Engineer: A phenylalanine on a strand, with charged and polar residues around it, marks this site on large ribosomal subunit protein uL24.

The target sequence is: MAKIKKGDLVQVITGAKAERGGDRGKQGKVLRVFPDTNRVLVEGINRVTKHTKVGQSQRGTKTGGIEVVEASIHISNVALVDPSTKKPTRVGFRTETVERNGKKREVRVRVAKSSGKDI

The starting minibinder, 91 residues long, is: SDRSFVYQEYNKNGDIDRYLELIADKKGTYIVVFFAEEETEENSEILISALSDIADSIKMSKKMKSFILKKLREMIKEGKESFTVKPEDVQ

A model of the two together, with the target as the first chain:
Amino acid sequence: MAKIKKGDLVQVITGAKAERGGDRGKQGKVLRVFPDTNRVLVEGINRVTKHTKVGQSQRGTKTGGIEVVEASIHISNVALVDPSTKKPTRVGFRTETVERNGKKREVRVRVAKSSGKDI
Amino acid sequence: SDRSFVYQEYNKNGDIDRYLELIADKKGTYIVVFFAEEETEENSEILISALSDIADSIKMSKKMKSFILKKLREMIKEGKESFTVKPEDVQ
């Protein structure tokens, strides 16, 4: 799977469908990526009721309680969305040469195979 | 199925200030996901406290709790934002 980055639009491709209370088919922006565990936080996706004991931190802020928040999901549960078509896409790559400090460097740019456009 | 337990606080701008999630599977594996907007000792202790509270709420064994809290401290110090602990890691 291509590397998912913060800000990417993704679609949930597993689990129960949205009309049945799940997330499959929903799209959302990636808020954060956790590469060591292959997990992502996606806006509006995998919302859970947090369950921690109410307490007080060193700042005097209450910790815990009940709130609905996004929980992370594994990247295998999402697909990158082509921004131009708004549909899930396979991801290809192209090499682009950029010049920095008088030296040429090759960088890989993600390309949506559905439209041929950069992601 | 996996169970997630989340601690989260927002800053004054509406962005996530501190985050910690414990994911537990049926095989006894735990995944911890965490970050703070600022890498301070105060925020580190808040994350440690949050994980301790979650561990207590799910009645995590004392051996696992001690291990996972120690691991969290190490990972924060290393600048990591997630890790996995398997039952065999705690022998």

Analyst: Every structure and binding change here comes from prediction, with nothing measured in a lab. The starting binder has no reliable pose on the target. It is our first reference, meaning the best design so far, on which each mutant is built and against which it is judged.

Engineer: What does F35R/N43W/E81I do, across the binder's third strand, first helix and a loop?

Analyst: It is predicted to diminish binding. Neither version can be placed with confidence, so contacts cannot explain the drop.

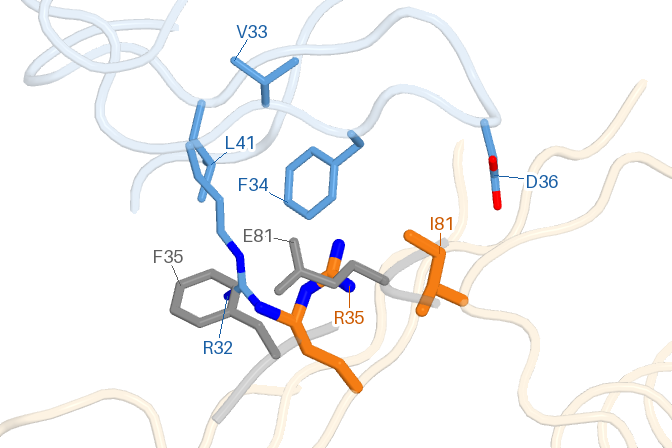
Binder mutations F35R and E81I, with old side chains in gray, new ones in orange, and target R32, F34, D36 and L41 in blue. Only one of the repeated predictions is pictured each time, with dashes for its possible hydrogen bonds; the text counts only contacts that most of the models share.

Engineer: And E9R, on the first strand?

Analyst: Predicted binding is weaker. The mutation reverses a charge, but with the pose still unresolved, no target partner can be identified.

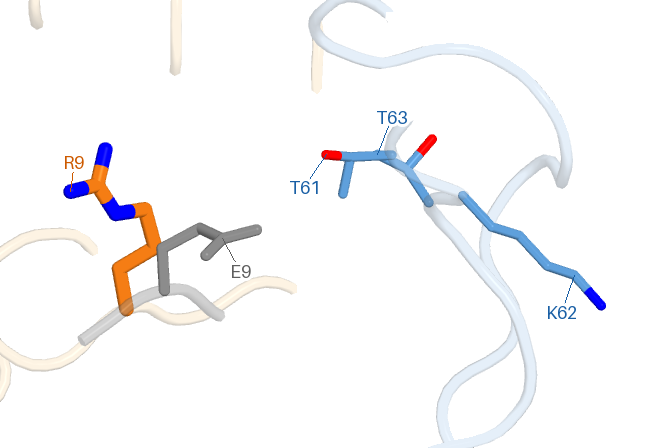
Binder mutation E9R with target T61, K62 and T63.

Engineer: How about I31Q/N43I/K80Y, in the third strand, first helix and a loop?

Analyst: That is expected to hurt. There is again no dependable pose to interpret, and the starting design remains the reference.

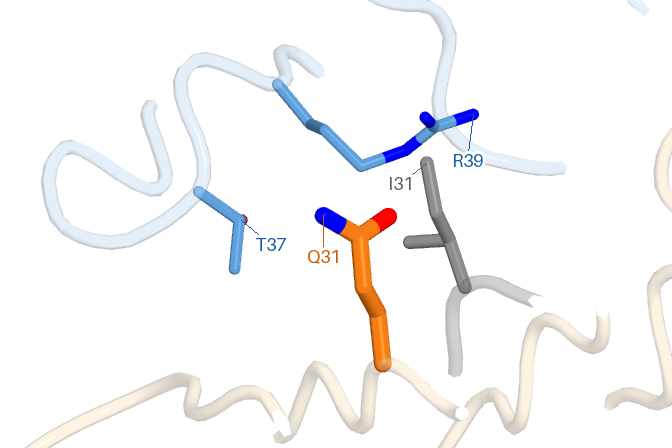
Binder mutation I31Q with target T37 and R39.

Engineer: What happens with Y10K, on the first strand?

Analyst: It is predicted to boost binding greatly and becomes the reference. The binder now takes a definite pose, although its new lysine only grazes target R59. That marginal contact does not account for so large a gain.

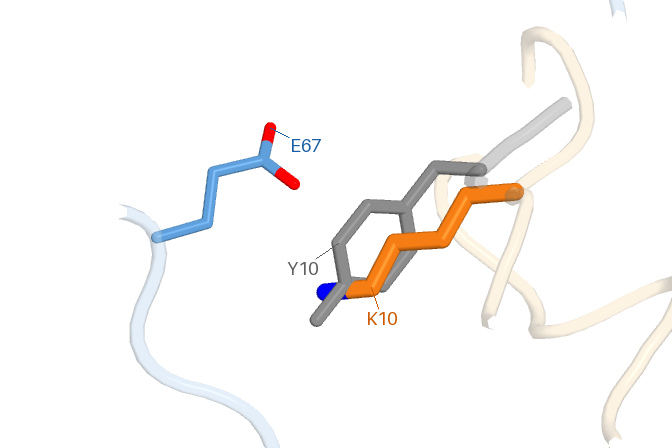
Binder mutation Y10K with target E67.

Engineer: What about Q8Y/V33Y/T84L, on the first, third and fourth strands?

Analyst: Predicted binding is far weaker, and the pose becomes uncertain. In the reference, binder Q8 makes a backbone hydrogen bond to target K50 and rests against V69, binder V33 lies against target F34, and binder T84 skims target T37. Larger side chains may crowd this face, but no single mutation can be blamed.

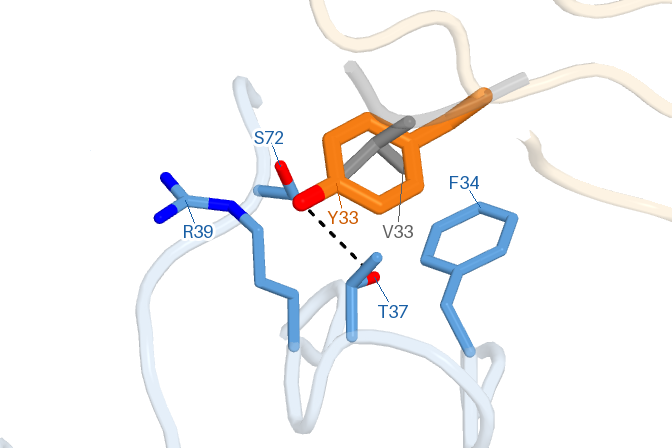
Binder mutation V33Y with target F34, T37, R39 and S72.

Engineer: And the loop mutation E81Y?

Analyst: This mutant is expected to be a much weaker binder. The glutamate forms a salt bridge with target R32 and leans on F34, while tyrosine keeps only the F34 contact. The bridge from binder K80 to target D36 goes too, suggesting that charge pairing helps hold this loop in place.

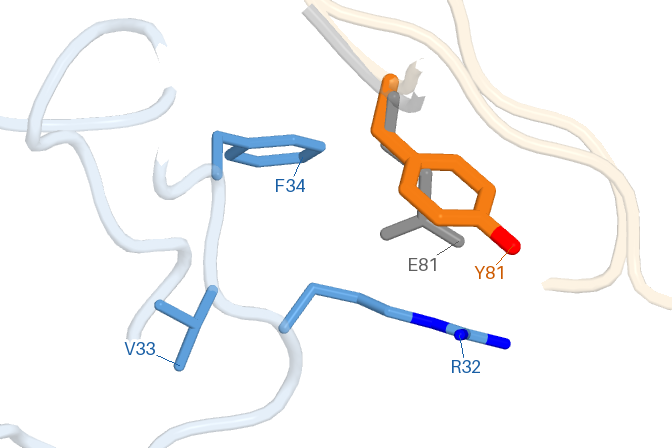
Binder mutation E81Y with target R32, V33 and F34.

Engineer: How does D17W fare, on the second strand?

Analyst: It is expected to hurt. The aspartate pairs with target R59, whereas tryptophan finds no lasting partner, and binder K80 again loses its bridge to target D36. A carboxylate probably suits the arginine better than a large neutral ring does.

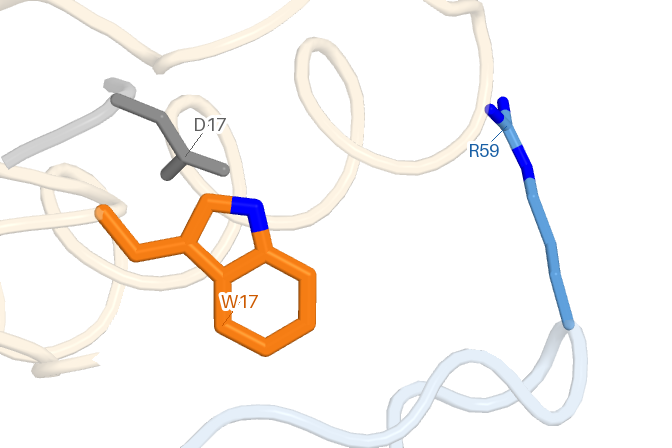
Binder mutation D17W with target R59.

Engineer: What does E21K do on that same strand?

Analyst: It is predicted to diminish binding sharply. Binder E21 sits against target A71 and S72, hydrogen bonding to both the backbone and side chain of the serine. Lysine cannot accept hydrogen bonds as a carboxylate does, which may be why the mutant has no settled pose.

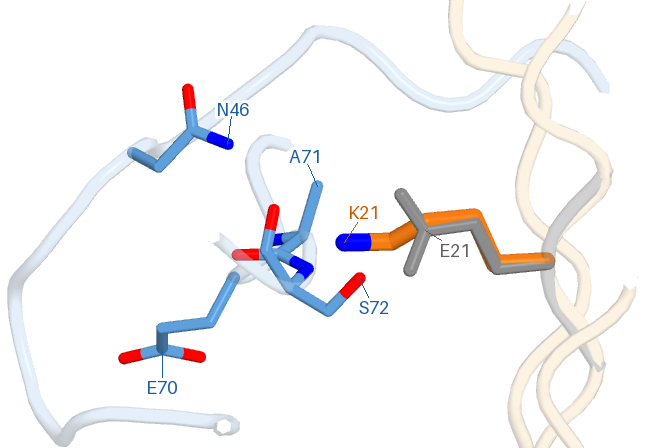
Binder mutation E21K, overlaid on the earlier design's pose, with target N46, E70, A71 and S72.

Engineer: And S82G, on the fourth strand?

Analyst: Predicted binding is stronger, so S82G joins Y10K in the reference. The serine contacts target F34 and hydrogen bonds to T37, while glycine only brushes D36 and T37.

Its neighbors adjust, however. Binder E81 gains a backbone hydrogen bond to target D36 and leaves F34, which binder Y19 now contacts. Binder K80 trades its salt bridge with target D36 for simple packing. Glycine's small size or flexibility may let the adjoining loop settle better.

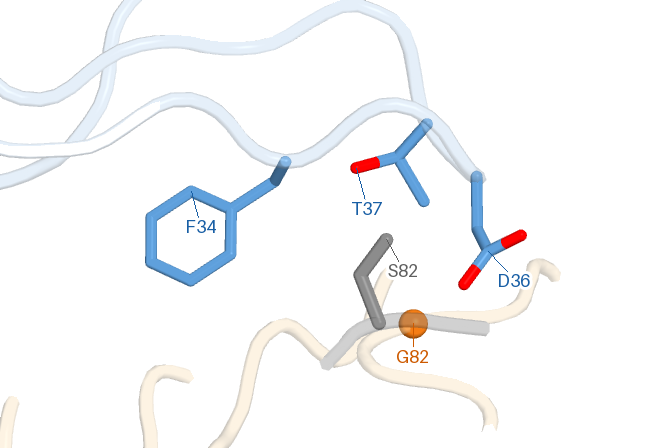
Binder mutation S82G with target F34, D36 and T37.

Engineer: What if that position takes lysine, as G82K?

Analyst: That is expected to hurt badly. The glycine's light contact with target D36 and T37 gives way to an unresolved pose. With glycine ahead of serine and lysine far behind, space here appears limited.

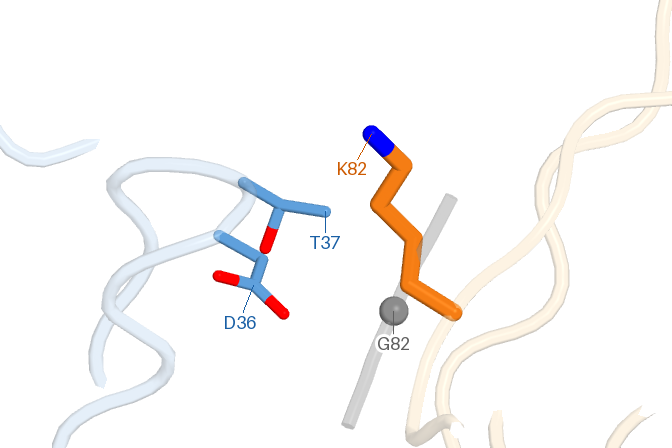
Binder mutation G82K with target D36 and T37.

Engineer: What comes of Y19F, on the second strand?

Analyst: Predicted binding is about the same, and the reference keeps tyrosine. Both rings lie against target F34 and L41. Removing the hydroxyl removes a hydrogen bond to the backbone of target E70, so that bond seems dispensable.

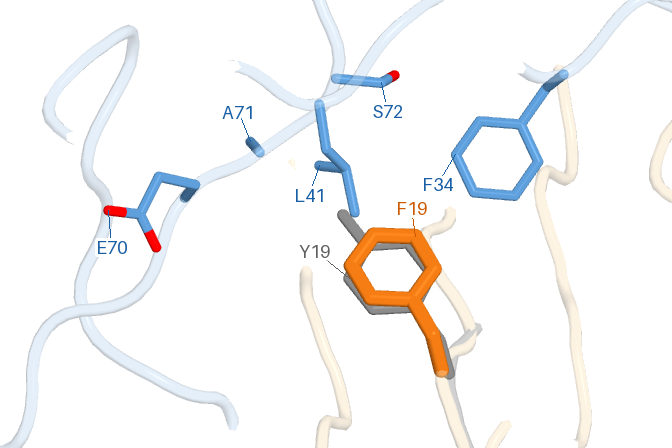
Binder mutation Y19F with target F34, L41 and E70.

Engineer: And I54R, in the first helix?

Analyst: It is expected to make little difference and is not kept. Isoleucine rests on target H51, while arginine has no consistent contact. The pose shifts, with binder V6 losing its backbone bond to target H51 and binder Y19 gaining a hydrogen bond to the backbone of target S72. These changes may offset each other.

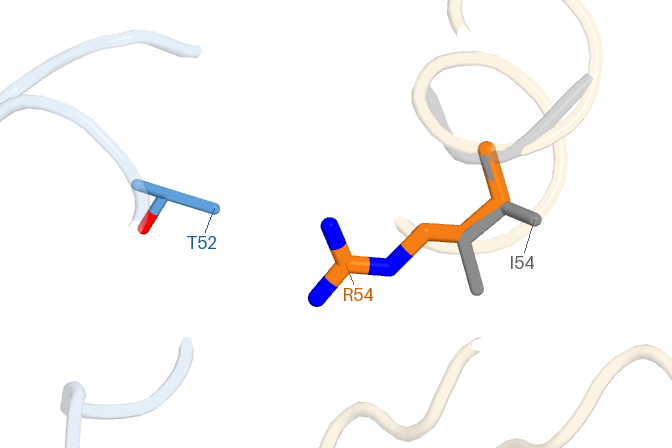
Binder mutation I54R with target T52, the old binder overlaid on the new pose.

Engineer: How about Y19F/V33N/D53S, spanning two strands and the first helix?

Analyst: This is expected to be a stronger binder, and all three mutations enter the reference. Binder F19 stays against target F34 and L41, without the bond to E70. Binder N33 keeps valine's contact with target F34, adds packing against T37, and hydrogen bonds to T37 and S72. Binder S53 hydrogen bonds to target H51, where aspartate only skimmed that loop. Binder E21 loses its contact with target A71.

Since Y19F alone is neutral, the new polar contacts are a plausible source of the gain, but their shares cannot be separated.

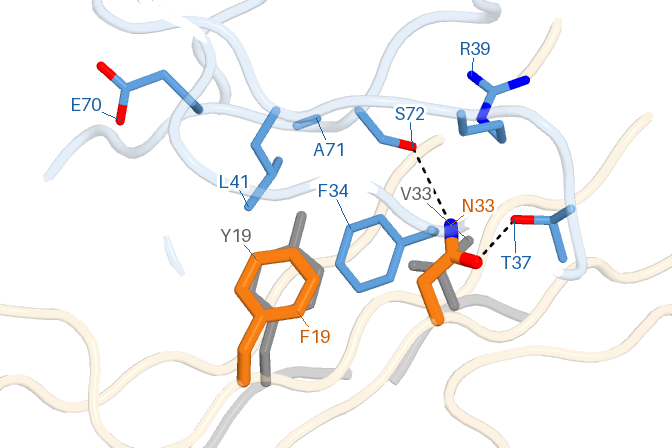
Binder mutations V33N and Y19F with target F34, T37, L41 and S72.

Engineer: What does I46V do in the first helix?

Analyst: Predicted binding is essentially unchanged, so the reference stands. Neither side chain holds a contact with the target, which fits the lack of effect.

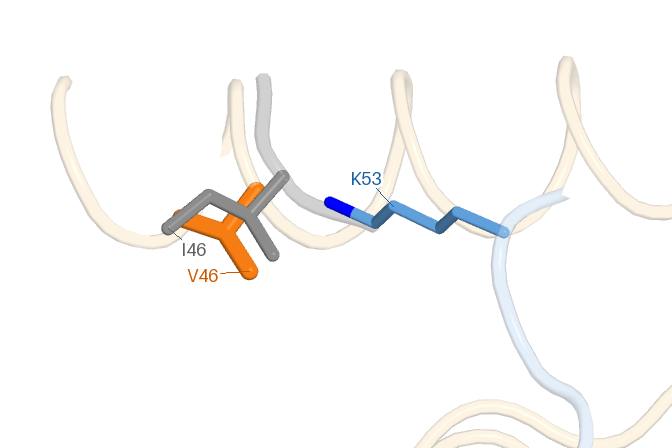
Binder mutation I46V with target K53.

Engineer: And E21R, on the second strand?

Analyst: Predicted binding is far weaker. The glutamate's hydrogen bonds to target S72 are gone, and the binder can no longer be placed reliably. Arginine, like lysine, is a positively charged donor, reinforcing the inference that this spot needs an acceptor.

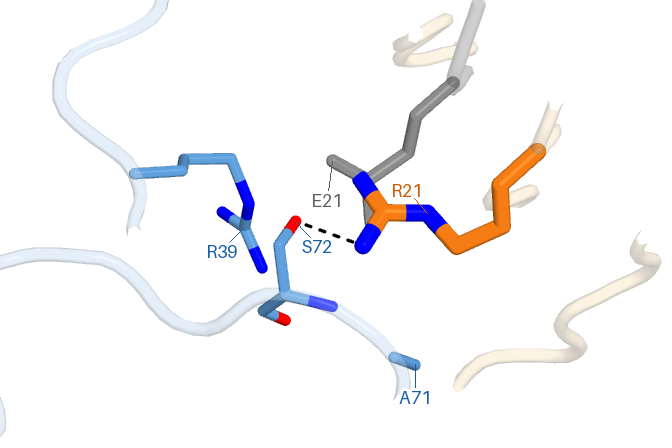
Binder mutation E21R with target R39, A71 and S72.

Engineer: What about Y7F/I23V/S61K, in the first two strands and a loop?

Analyst: It is expected to leave binding much as it is, and is not carried forward. Binder Y7 grazes target H51 and K53, and phenylalanine grazes only H51. Shortening binder I23 leaves just light contact with target R39 and S72, but binder I31 takes up packing against R39, perhaps compensating. Binder position 61 has no stable partner either way.

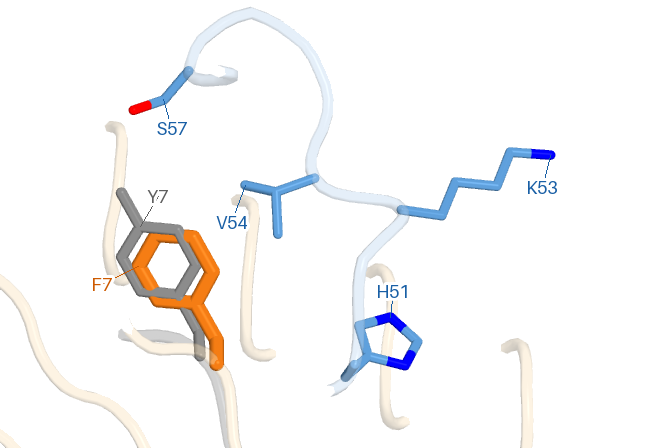
Binder mutation Y7F with target H51, K53, V54 and S57.

Engineer: How does V6Q/Y7Q/N33H fare, on the first and third strands?

Analyst: It is predicted to diminish binding greatly. Binder V6 nestles against target V48, V69 and A71 and pairs backbone to backbone with H51. Glutamine there loses V48 and makes its backbone bond to target K50 instead, a residue that binder Q7 only brushes. Binder H33 keeps target F34 and T37 and reaches R39, but drops the bond to S72.

As the pose shifts, binder F35 gains contact with target L41, but binder Q8 loses its bond to target K50, and binder S53 and I54 lose their hold on target H51. The first strand may be slipping out of alignment, though the responsible mutation is unclear.

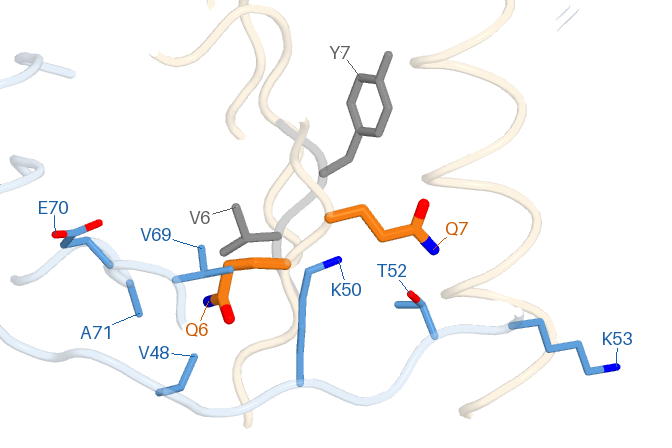
Binder mutations V6Q and Y7Q with target V48, K50, V69 and A71.

Engineer: And F19I/I54S/E81W, in the second strand, first helix and a loop?

Analyst: That is expected to be a weaker binder. Binder I19 reaches target F34 but not L41, and binder S54 merely grazes target T52 in place of resting on H51. Binder W81 keeps the backbone bond to target D36 and meets P35, but gives up the R32 salt bridge.

The pose also moves, costing binder V6 its contacts with target V48 and H51, and binder N33 its packing against target T37. Any of these losses could contribute.

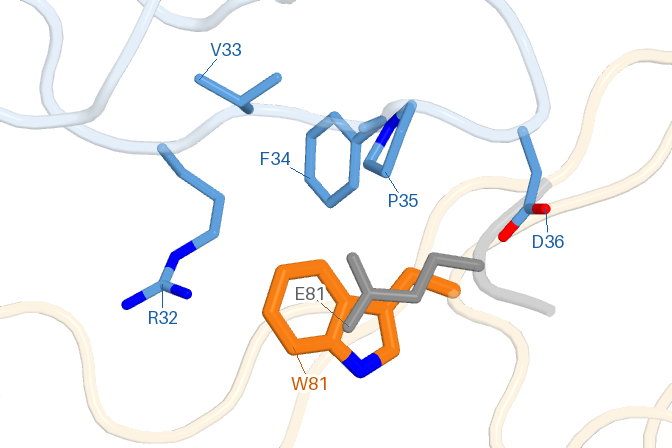
Binder mutation E81W with target R32, F34, P35 and D36.

Engineer: What happens with Q8M/E9I/E21W, on the first two strands?

Analyst: It is expected to hurt severely, and no trustworthy pose remains. In the reference, binder Q8 engages target K50 and V69, binder E9 only skims K50, and binder E21 bonds to target S72. Losing E21 is a likely contributor, given the single mutants there, but this combination does not isolate it.

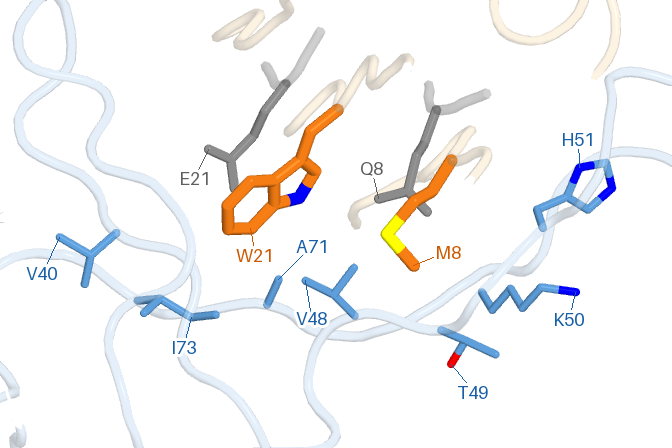
Binder mutations E21W and Q8M with target V48, K50, H51 and A71.

Engineer: Which design comes out best overall?

Analyst: The one carrying Y10K/Y19F/V33N/D53S/S82G. Its predicted binding is far stronger than the starting design's, and its interface is modelled with confidence.

Its sequence is: SDRSFVYQEKNKNGDIDRFLELIADKKGTYIVNFFAEEETEENSEILISALSSIADSIKMSKKMKSFILKKLREMIKEGKEGFTVKPEDVQ

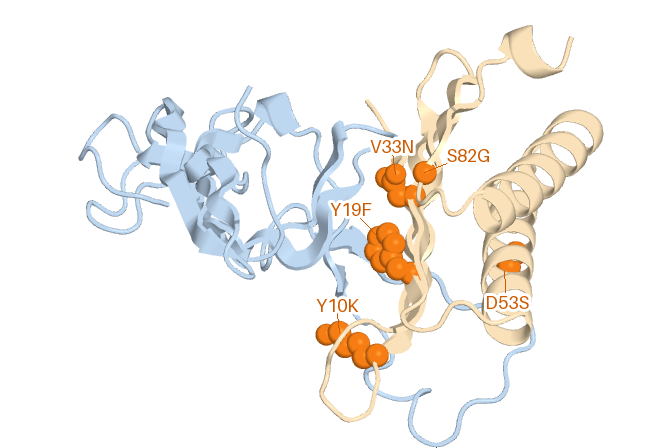
The whole final complex, with the target in pale blue, the binder in pale orange, and side chains that differ from the start as orange spheres.

Engineer: So what does this target want from a binder?

Analyst: The predictions favor a sheet that covers two hydrophobic patches. Target F34 and L41 take an aromatic ring at binder position 19, either phenylalanine or tyrosine, with binder F35 also against target F34 and R32. Target V48, V69 and A71 take the compact binder V6, while backbone bonds from binder V6 and Q8 fasten that strand to target H51 and K50.

Around those patches, they favor matched polar partners: binder E21 for target S72, and binder E81 for target R32. Binder N33, bonding to target T37 and S72, and binder S53, bonding to target H51, are supported as part of a combination. They also favor keeping binder D17, with glycine at 82 and lysine over tyrosine at 10, though contacts leave that last preference unexplained.

The changes to avoid in the binder are a positive charge at 21, an aromatic in place of the acid at 17 or 81, and a long side chain such as lysine at 82. Conservative changes at 7, 23 and 46 look tolerated, as do arginine at 54 and lysine at 61, but bring no predicted gain.